The target was a bacterial PD(D/E)XK endonuclease domain-containing protein.

Target sequence: MDKNSIGIAGEMRVCAEFLKKGYSASITFGNAKATDIIVTSATGRYLRVEVKTSRNGKTFMTGFFPKYTDSTVPHPDLWVFYLPDKELSSSGDRFFIATHSEVEQMQLSVNKGNKTERGKGADNIPLKAMLQYPYEDQWEKAGKLLK

Starting binder, a nanobody numbered sequentially along its chain: QVQLQESGGGLVQAGGSLRLSCAASGSTIKNSALGWYRQAPGKEREFVAGINFINSTGYADSVKGRFTISRDNAKNTVYLQMNSLKPEDTAVYYCAVDKLPFLDVSELRESWYDYWGQGTQVTVSS

Folding the sequences together gives this model.
Amino acid sequence: MDKNSIGIAGEMRVCAEFLKKGYSASITFGNAKATDIIVTSATGRYLRVEVKTSRNGKTFMTGFFPKYTDSTVPHPDLWVFYLPDKELSSSGDRFFIATHSEVEQMQLSVNKGNKTERGKGADNIPLKAMLQYPYEDQWEKAGKLLK
Amino acid sequence: QVQLQESGGGLVQAGGSLRLSCAASGSTIKNSALGWYRQAPGKEREFVAGINFINSTGYADSVKGRFTISRDNAKNTVYLQMNSLKPEDTAVYYCAVDKLPFLDVSELRESWYDYWGQGTQVTVSS
């Protein structure tokens, strides 16, 4: 499966999880889109959700500091990190949910305090680092952020 | 389901100290955000102190430097050490738990805490 198809499949998979859990969620499309998923409340509040799918089962490519040190780039409210089951069973799929500031803190920890400059490298979070945080299956963070 | 029980309240003279405890049962608090709130008669309940799952803490300005929040995950308990107590600290003190592992206690929203204790009275006399 090519890189673009993996990303789209991950966004669809995560959006389906939000819908199954009773959230109003929509996938966004477009080459210059700022966010992958919009989750809304009945009162008109919304969250920008960023999805990162692991392609190798070992890392999540965040691109955090090169992208978000640009003050013109809107920040996601929430990130969902999708680890597909290597046997492609939906029951083996794993998800890690963190706010934008929580992802920043993880990325700084992984980088040993270095904020990667645009054009000087790519940020990623290894699965082993993600597993040191209690972010697995924390879907209800979306509900609290929408309050 | 988490159940919370505060203890350690009572009557103390101004300048004194008290240590409040909040024992949790029904689930572990190790990945939770925990807070202490207080409510004086005729006033709205207000934030006092919070602690997140990595032991980062936040305090209301009125108590900073005098109160210390801490936790003992092995005992499933959160504490509030209150020093240099003043009459304006007189209130019912509540502990509260947000089961979700949010990092930033400085943006505590009272509505995020799903589980609350029954409260313990602290009375500071002059």

All structures and binding outcomes described here are predictions from computer models of the complex, not measurements.

## Variant 1

As far as predicted binding goes, L100H with S111D was highly detrimental. Both positions lay in the binder's CDR3 loop, where L100 had packed against target E140, K141 and K144, while S111 only grazed target K147. The variant could not be placed reliably on the target. Lysine and glutamate have hydrocarbon stems that a leucine can cover, and the more polar histidine may have suited them less well, although its effect could not be separated from that of S111D.

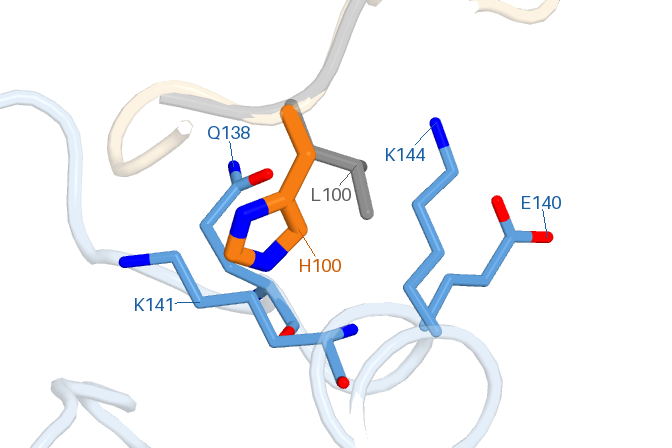
L100H laid onto the earlier pose near target Q138, E140, K141 and K144, with the old side chain gray, the new one orange and target residues blue. Here and below, any dashes link polar atoms that lie close in one sampled model; the text counts only contacts that most of the models share.

## Variant 2

After L100F, F102R and L103Y, the binder likely bound far more loosely, and no dependable pose emerged. Besides L100, these substitutions removed binder F102, which had rested against target T99, K141, K144 and L145, and binder L103, which had packed on target E102 and Q105. Arginine would bring positive charge toward the lysines, and the new aromatic rings might crowd spaces shaped for leucine. Any of these could have been responsible.

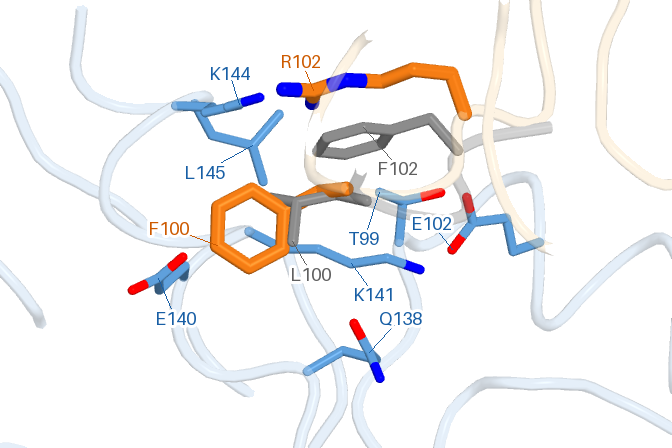
L100F and F102R laid onto the earlier pose, with target T99, E102, Q138, E140, K141, K144 and L145.

## Variant 3

N31E with D98G pushed predicted binding sharply downward. In the binder, N31 of CDR1 had leaned on target P134, and D98 of CDR3 had formed a salt bridge with target K144. The modelled complex became uncertain. Glycine cannot make that bridge and adds backbone flexibility, while glutamate would find no complementary charge on a proline, so both substitutions were suspect.

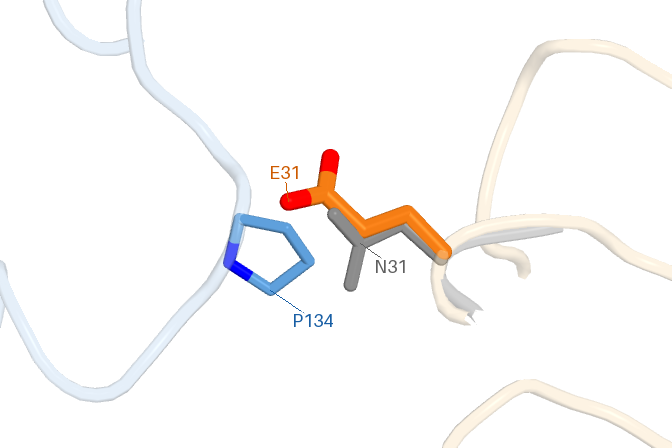
N31E laid onto the earlier pose beside target P134.

## Variant 4

Binding was modelled for L100S, P101L and F102V, which together hurt it badly and left no credible binding mode. Between the binder's L100 and F102, P101 had packed against target P134, Q138 and K141, with its backbone hydrogen-bonded to K141. Serine and valine offered less nonpolar surface than the residues they replaced, and leucine lacked proline's backbone restraint. The segment may have lost both its packing and its shape.

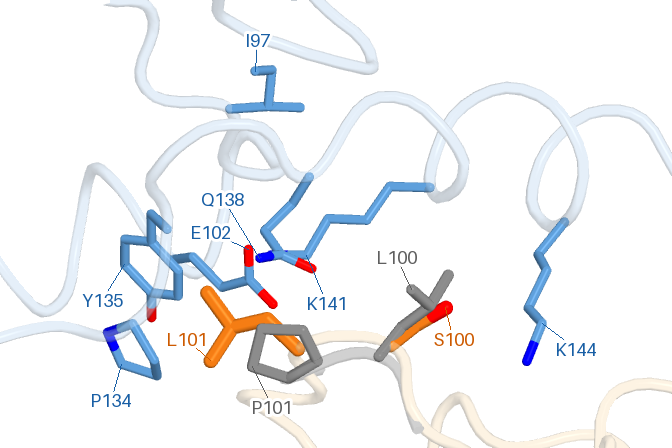
P101L and L100S laid onto the earlier pose, with target I97, E102, P134, Y135, Q138, K141 and K144.

## Variant 5

Computationally, the binder carrying D98E, L103N and S111E bound very unfavorably compared with the running best, still the starting design. Its position on the target was unresolved. Asparagine could in principle have kept the hydrogen bond from the L103 backbone to target E102, but was a polar replacement for the side chain lying against target E102 and Q105. The acid that paired with target K144 was lengthened too, and a new acid introduced near target K147, so the cause remained ambiguous.

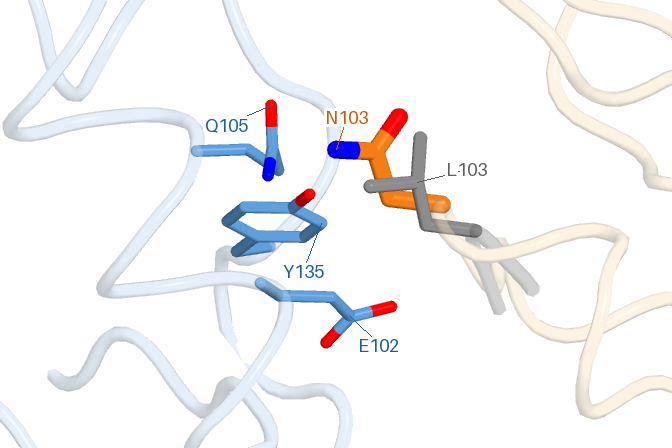
L103N with target E102, Q105 and Y135.

## Variant 6

In comparison to the running best, the binder carrying F102R and D114E showed a large loss of predicted affinity. Like D98, the binder's CDR3 residue D114 had made a salt bridge with target K144. No trustworthy complex was obtained. Glutamate kept the charge but may have misplaced it, and arginine put a cation where a phenyl ring had met target L145 and the neighboring lysines. Neither substitution was tested alone.

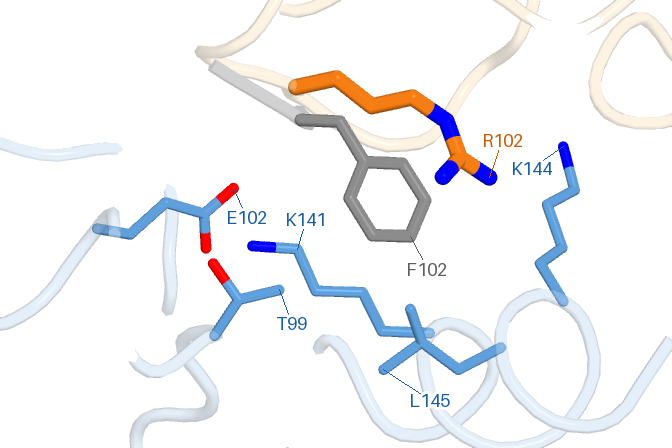
F102R laid onto the earlier pose, with target T99, E102, K141, K144 and L145.

## Variant 7

For predicted binding, the combination of F102L, R109P and W112Y was strongly detrimental. In the binder's CDR3, R109 had hydrogen-bonded to the backbone of target K147, despite lying near the like-charged target R45. Binder W112 had packed on target K144 and L145 and hydrogen-bonded with K144. Proline removed the repulsion, but also arginine's hydrogen-bonding groups, while the other substitutions shrank the side chains covering target L145. These losses may explain why the variant found no convincing pose.

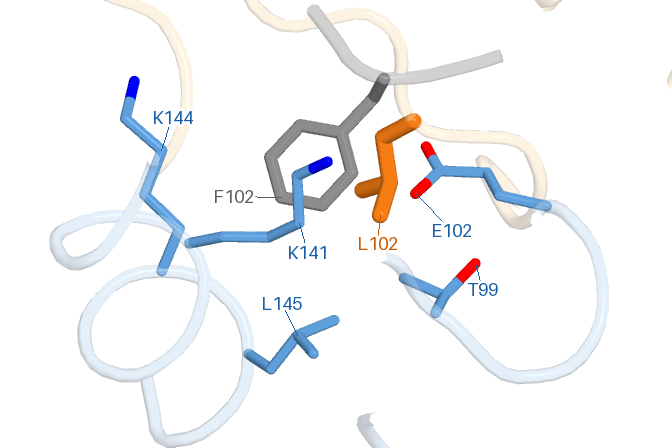
F102L with target T99, E102, K141, K144 and L145.

## Variant 8

After D98N and F102Y, the binder was expected to bind much more weakly, and its placement was unreliable. Both changes were modest in shape. Asparagine, however, lacked the charge for a salt bridge to target K144, and tyrosine added a hydroxyl to the ring that had nestled among target T99, K141, K144 and L145. At least one of these small differences appeared to be poorly tolerated.

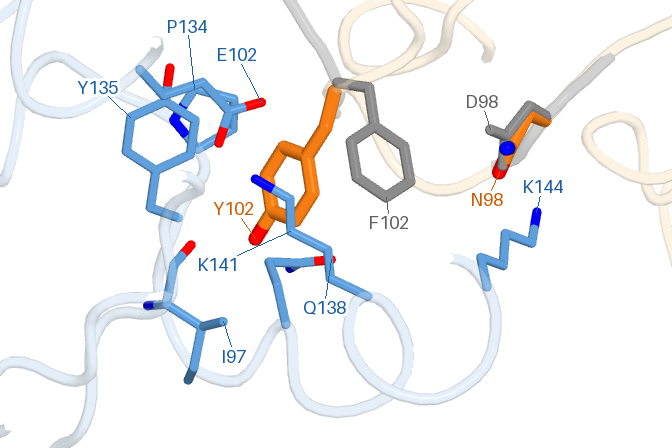
F102Y and D98N laid onto the earlier pose, with target I97, E102, P134, Y135, Q138, K141 and K144.

## Variant 9

L34V pushed predicted binding essentially nowhere. This CDR1 position of the binder made no lasting contact with the target as either leucine or valine, consistent with a mild hydrophobic exchange away from the interface. The starting design remained the running best.

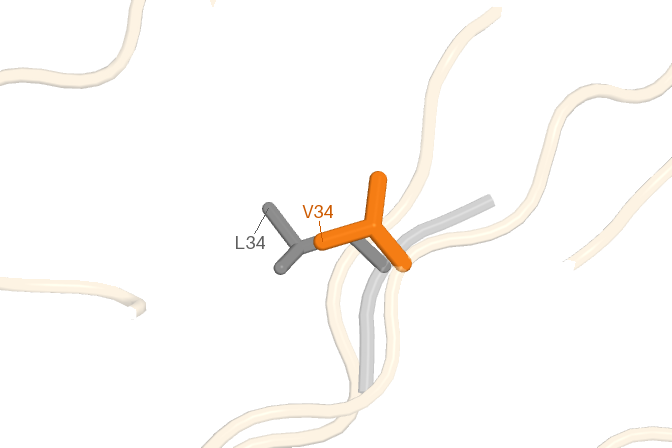
L34V, with no target residue close enough to be drawn.

## Variant 10

Binding was modelled for L34V together with E107L, and the pair helped it. Neither binder position touched the target consistently, before or after, so the contacts did not explain the gain. Because L34V alone had been neutral, the evidence pointed to E107L, at least in the presence of V34. Exchanging an acid for leucine in CDR3 may have favored the loop's bound shape. Both substitutions were carried into the new running best.

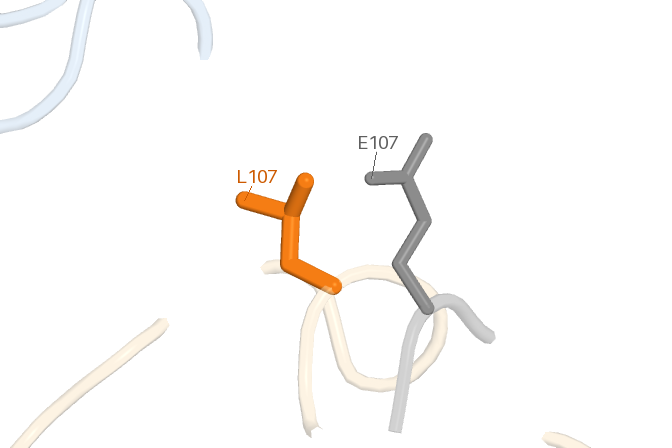
E107L, with no target residue close enough to be drawn.

## Variant 11

Computationally, the binder carrying L103Y and W112I compared very unfavorably with the running best, and no clear binding mode survived. Tyrosine enlarged the side chain that had lain on target E102 and Q105, while isoleucine removed the broad indole ring from target K144 and L145. Crowding at one site, lost packing at the other, or both could have been the cause.

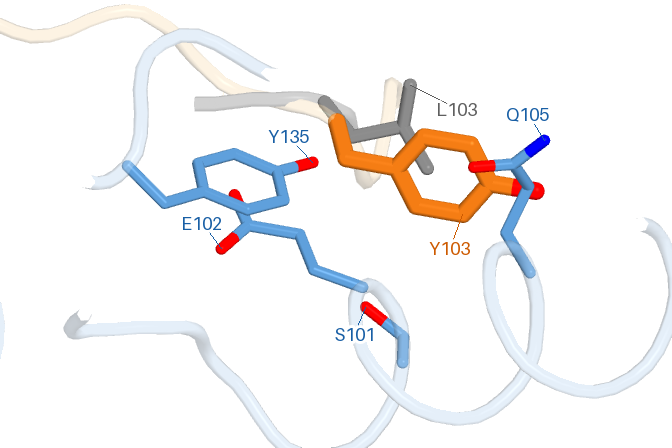
L103Y laid onto the earlier pose, with target S101, E102, Q105 and Y135.

## Variant 12

Relative to the running best, the binder carrying S32D and D98L showed a steep fall in predicted affinity and could not be positioned with confidence. Binder S32, in CDR1, had no persistent target contact, whereas D98 both packed against target K144 and formed a salt bridge with it. The loss of that charge pair was the more obvious explanation, though an indirect effect of S32D was possible.

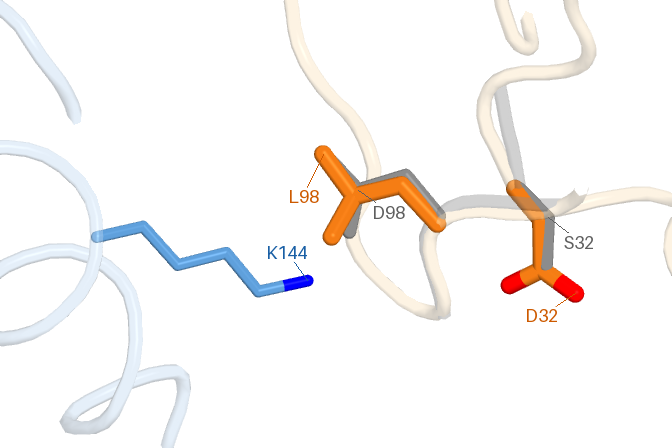
D98L and S32D laid onto the earlier pose, with target K144.

## Variant 13

As far as predicted binding goes, D98L alone was severely detrimental, again leaving the pose undetermined. S32D was therefore not needed for the preceding loss. Leucine branches like aspartate and might still pack against the stem of target K144, but it cannot pair with the charged tip. Nonpolar contact was apparently not enough here.

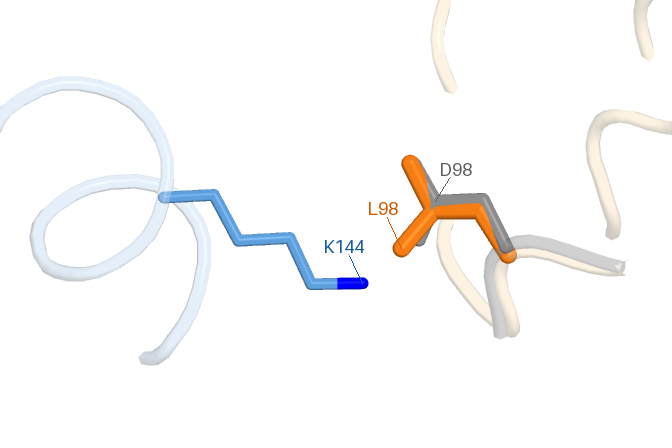
D98L laid onto the earlier pose beside target K144.

## Variant 14

After D98E alone, the binder likely bound far more loosely, with no reliable model of the complex. Glutamate preserved the negative charge that had engaged target K144 and added just one methylene group. Taken with D98L, this suggested that the position required both aspartate's charge and its short reach, whether to meet the lysine or to maintain the loop's shape. The glycine and asparagine variants were consistent with that reading.

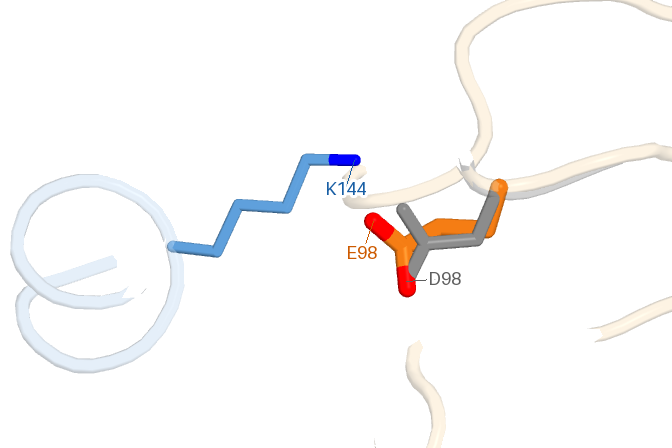
D98E laid onto the earlier pose beside target K144.

## Variant 15

W112V drove predicted binding steeply downward, and the binder no longer settled into a credible pose. Valine could cover little of the surface that tryptophan had occupied on target K144 and L145, and its branching might also have disturbed the backbone hydrogen bonding with K144. This single substitution implicated the large indole ring, in keeping with the variants that had included tyrosine or isoleucine here.

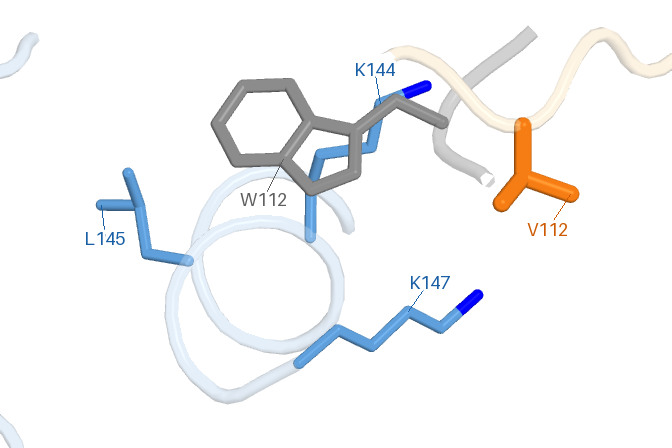
W112V with target K144, L145 and K147.

## Variant 16

Binding was modelled for I54L, N55G and V105I, which together helped it. None of the original binder residues had been in steady contact with the target. Afterward, L54 in CDR2 brushed target Q105 and Y133, while its neighbor G55 and I105 in CDR3 still made no regular contact. Glycine may have eased the CDR2 turn and let leucine approach, but so light a touch hardly explained the gain, and no substitution could be credited individually. All three joined the running best.

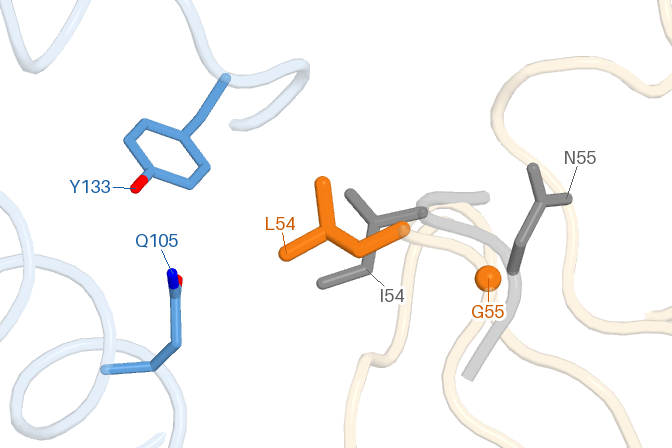
I54L and N55G with target Q105 and Y133.

## Variant 17

Computationally, the binder carrying A33I bound favorably compared with the running best, and the substitution was kept. Neither alanine nor isoleucine at this CDR1 position made sustained contact with the target. The larger side chain may have filled space within the binder and supported its loops, but the interface contacts offered no explanation.

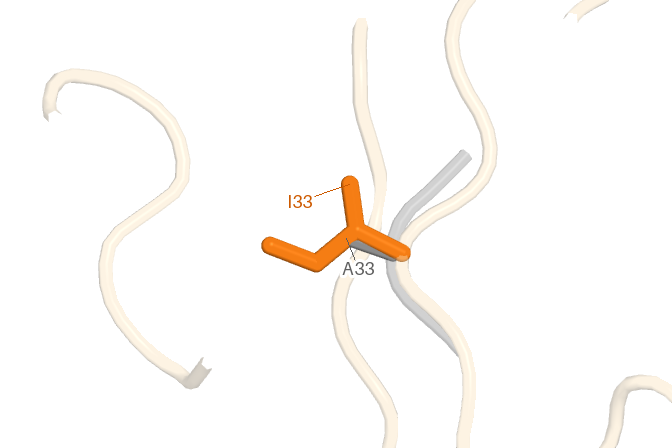
A33I, with no target residue close enough to be drawn.

## What the predictions favored

The best design overall was variant 17, which carried A33I, L34V, I54L, N55G, V105I and E107L. It was predicted to bind far better than the starting design, with a confidently modelled interface.

Final binder sequence: QVQLQESGGGLVQAGGSLRLSCAASGSTIKNSIVGWYRQAPGKEREFVAGINFLGSTGYADSVKGRFTISRDNAKNTVYLQMNSLKPEDTAVYYCAVDKLPFLDISLLRESWYDYWGQGTQVTVSS

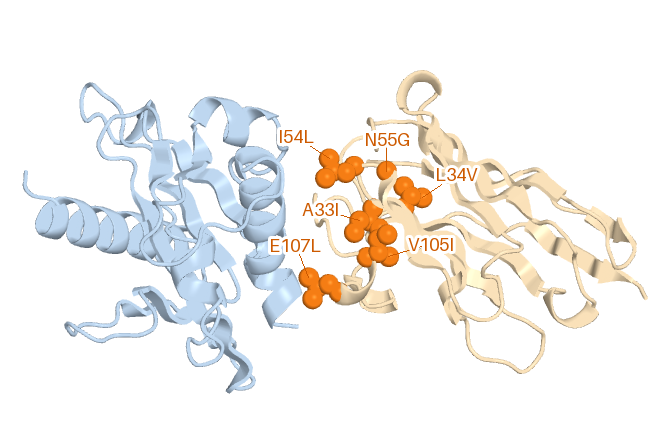
The whole final complex, with the target pale blue, the binder pale orange and the side chains that differ from the start as orange spheres.

The predictions favored a binder whose CDR3 gripped the target helix bearing E140, K141, K144 and L145. Target K144 was central, forming salt bridges with binder D98 and D114 and packing against W112. Single substitutions gave the firmest support to a short acid at binder position 98 and a large aromatic ring at 112. In the final model, binder K99 also paired with target E140.

The binder's L100, P101, F102 and L103 supplied a nonpolar surface, with backbone hydrogen bonds to target K141 and E102. At the margins, binder N31 and F53 lay on target P134, F53 also met target Y135, and binder R109 bonded to the backbone of target K147. Evidence on these positions was weaker, since they were changed only in combinations or, for F53, not at all.

The changes to avoid were neutralizing or lengthening binder D98, shrinking W112 and, less certainly, altering the size or polarity of residues 100 to 103. Every variant that replaced a principal contact residue fared far worse. The predictions instead favored keeping that core intact and adjusting nearby loop positions with little or no target contact, mostly with aliphatic side chains.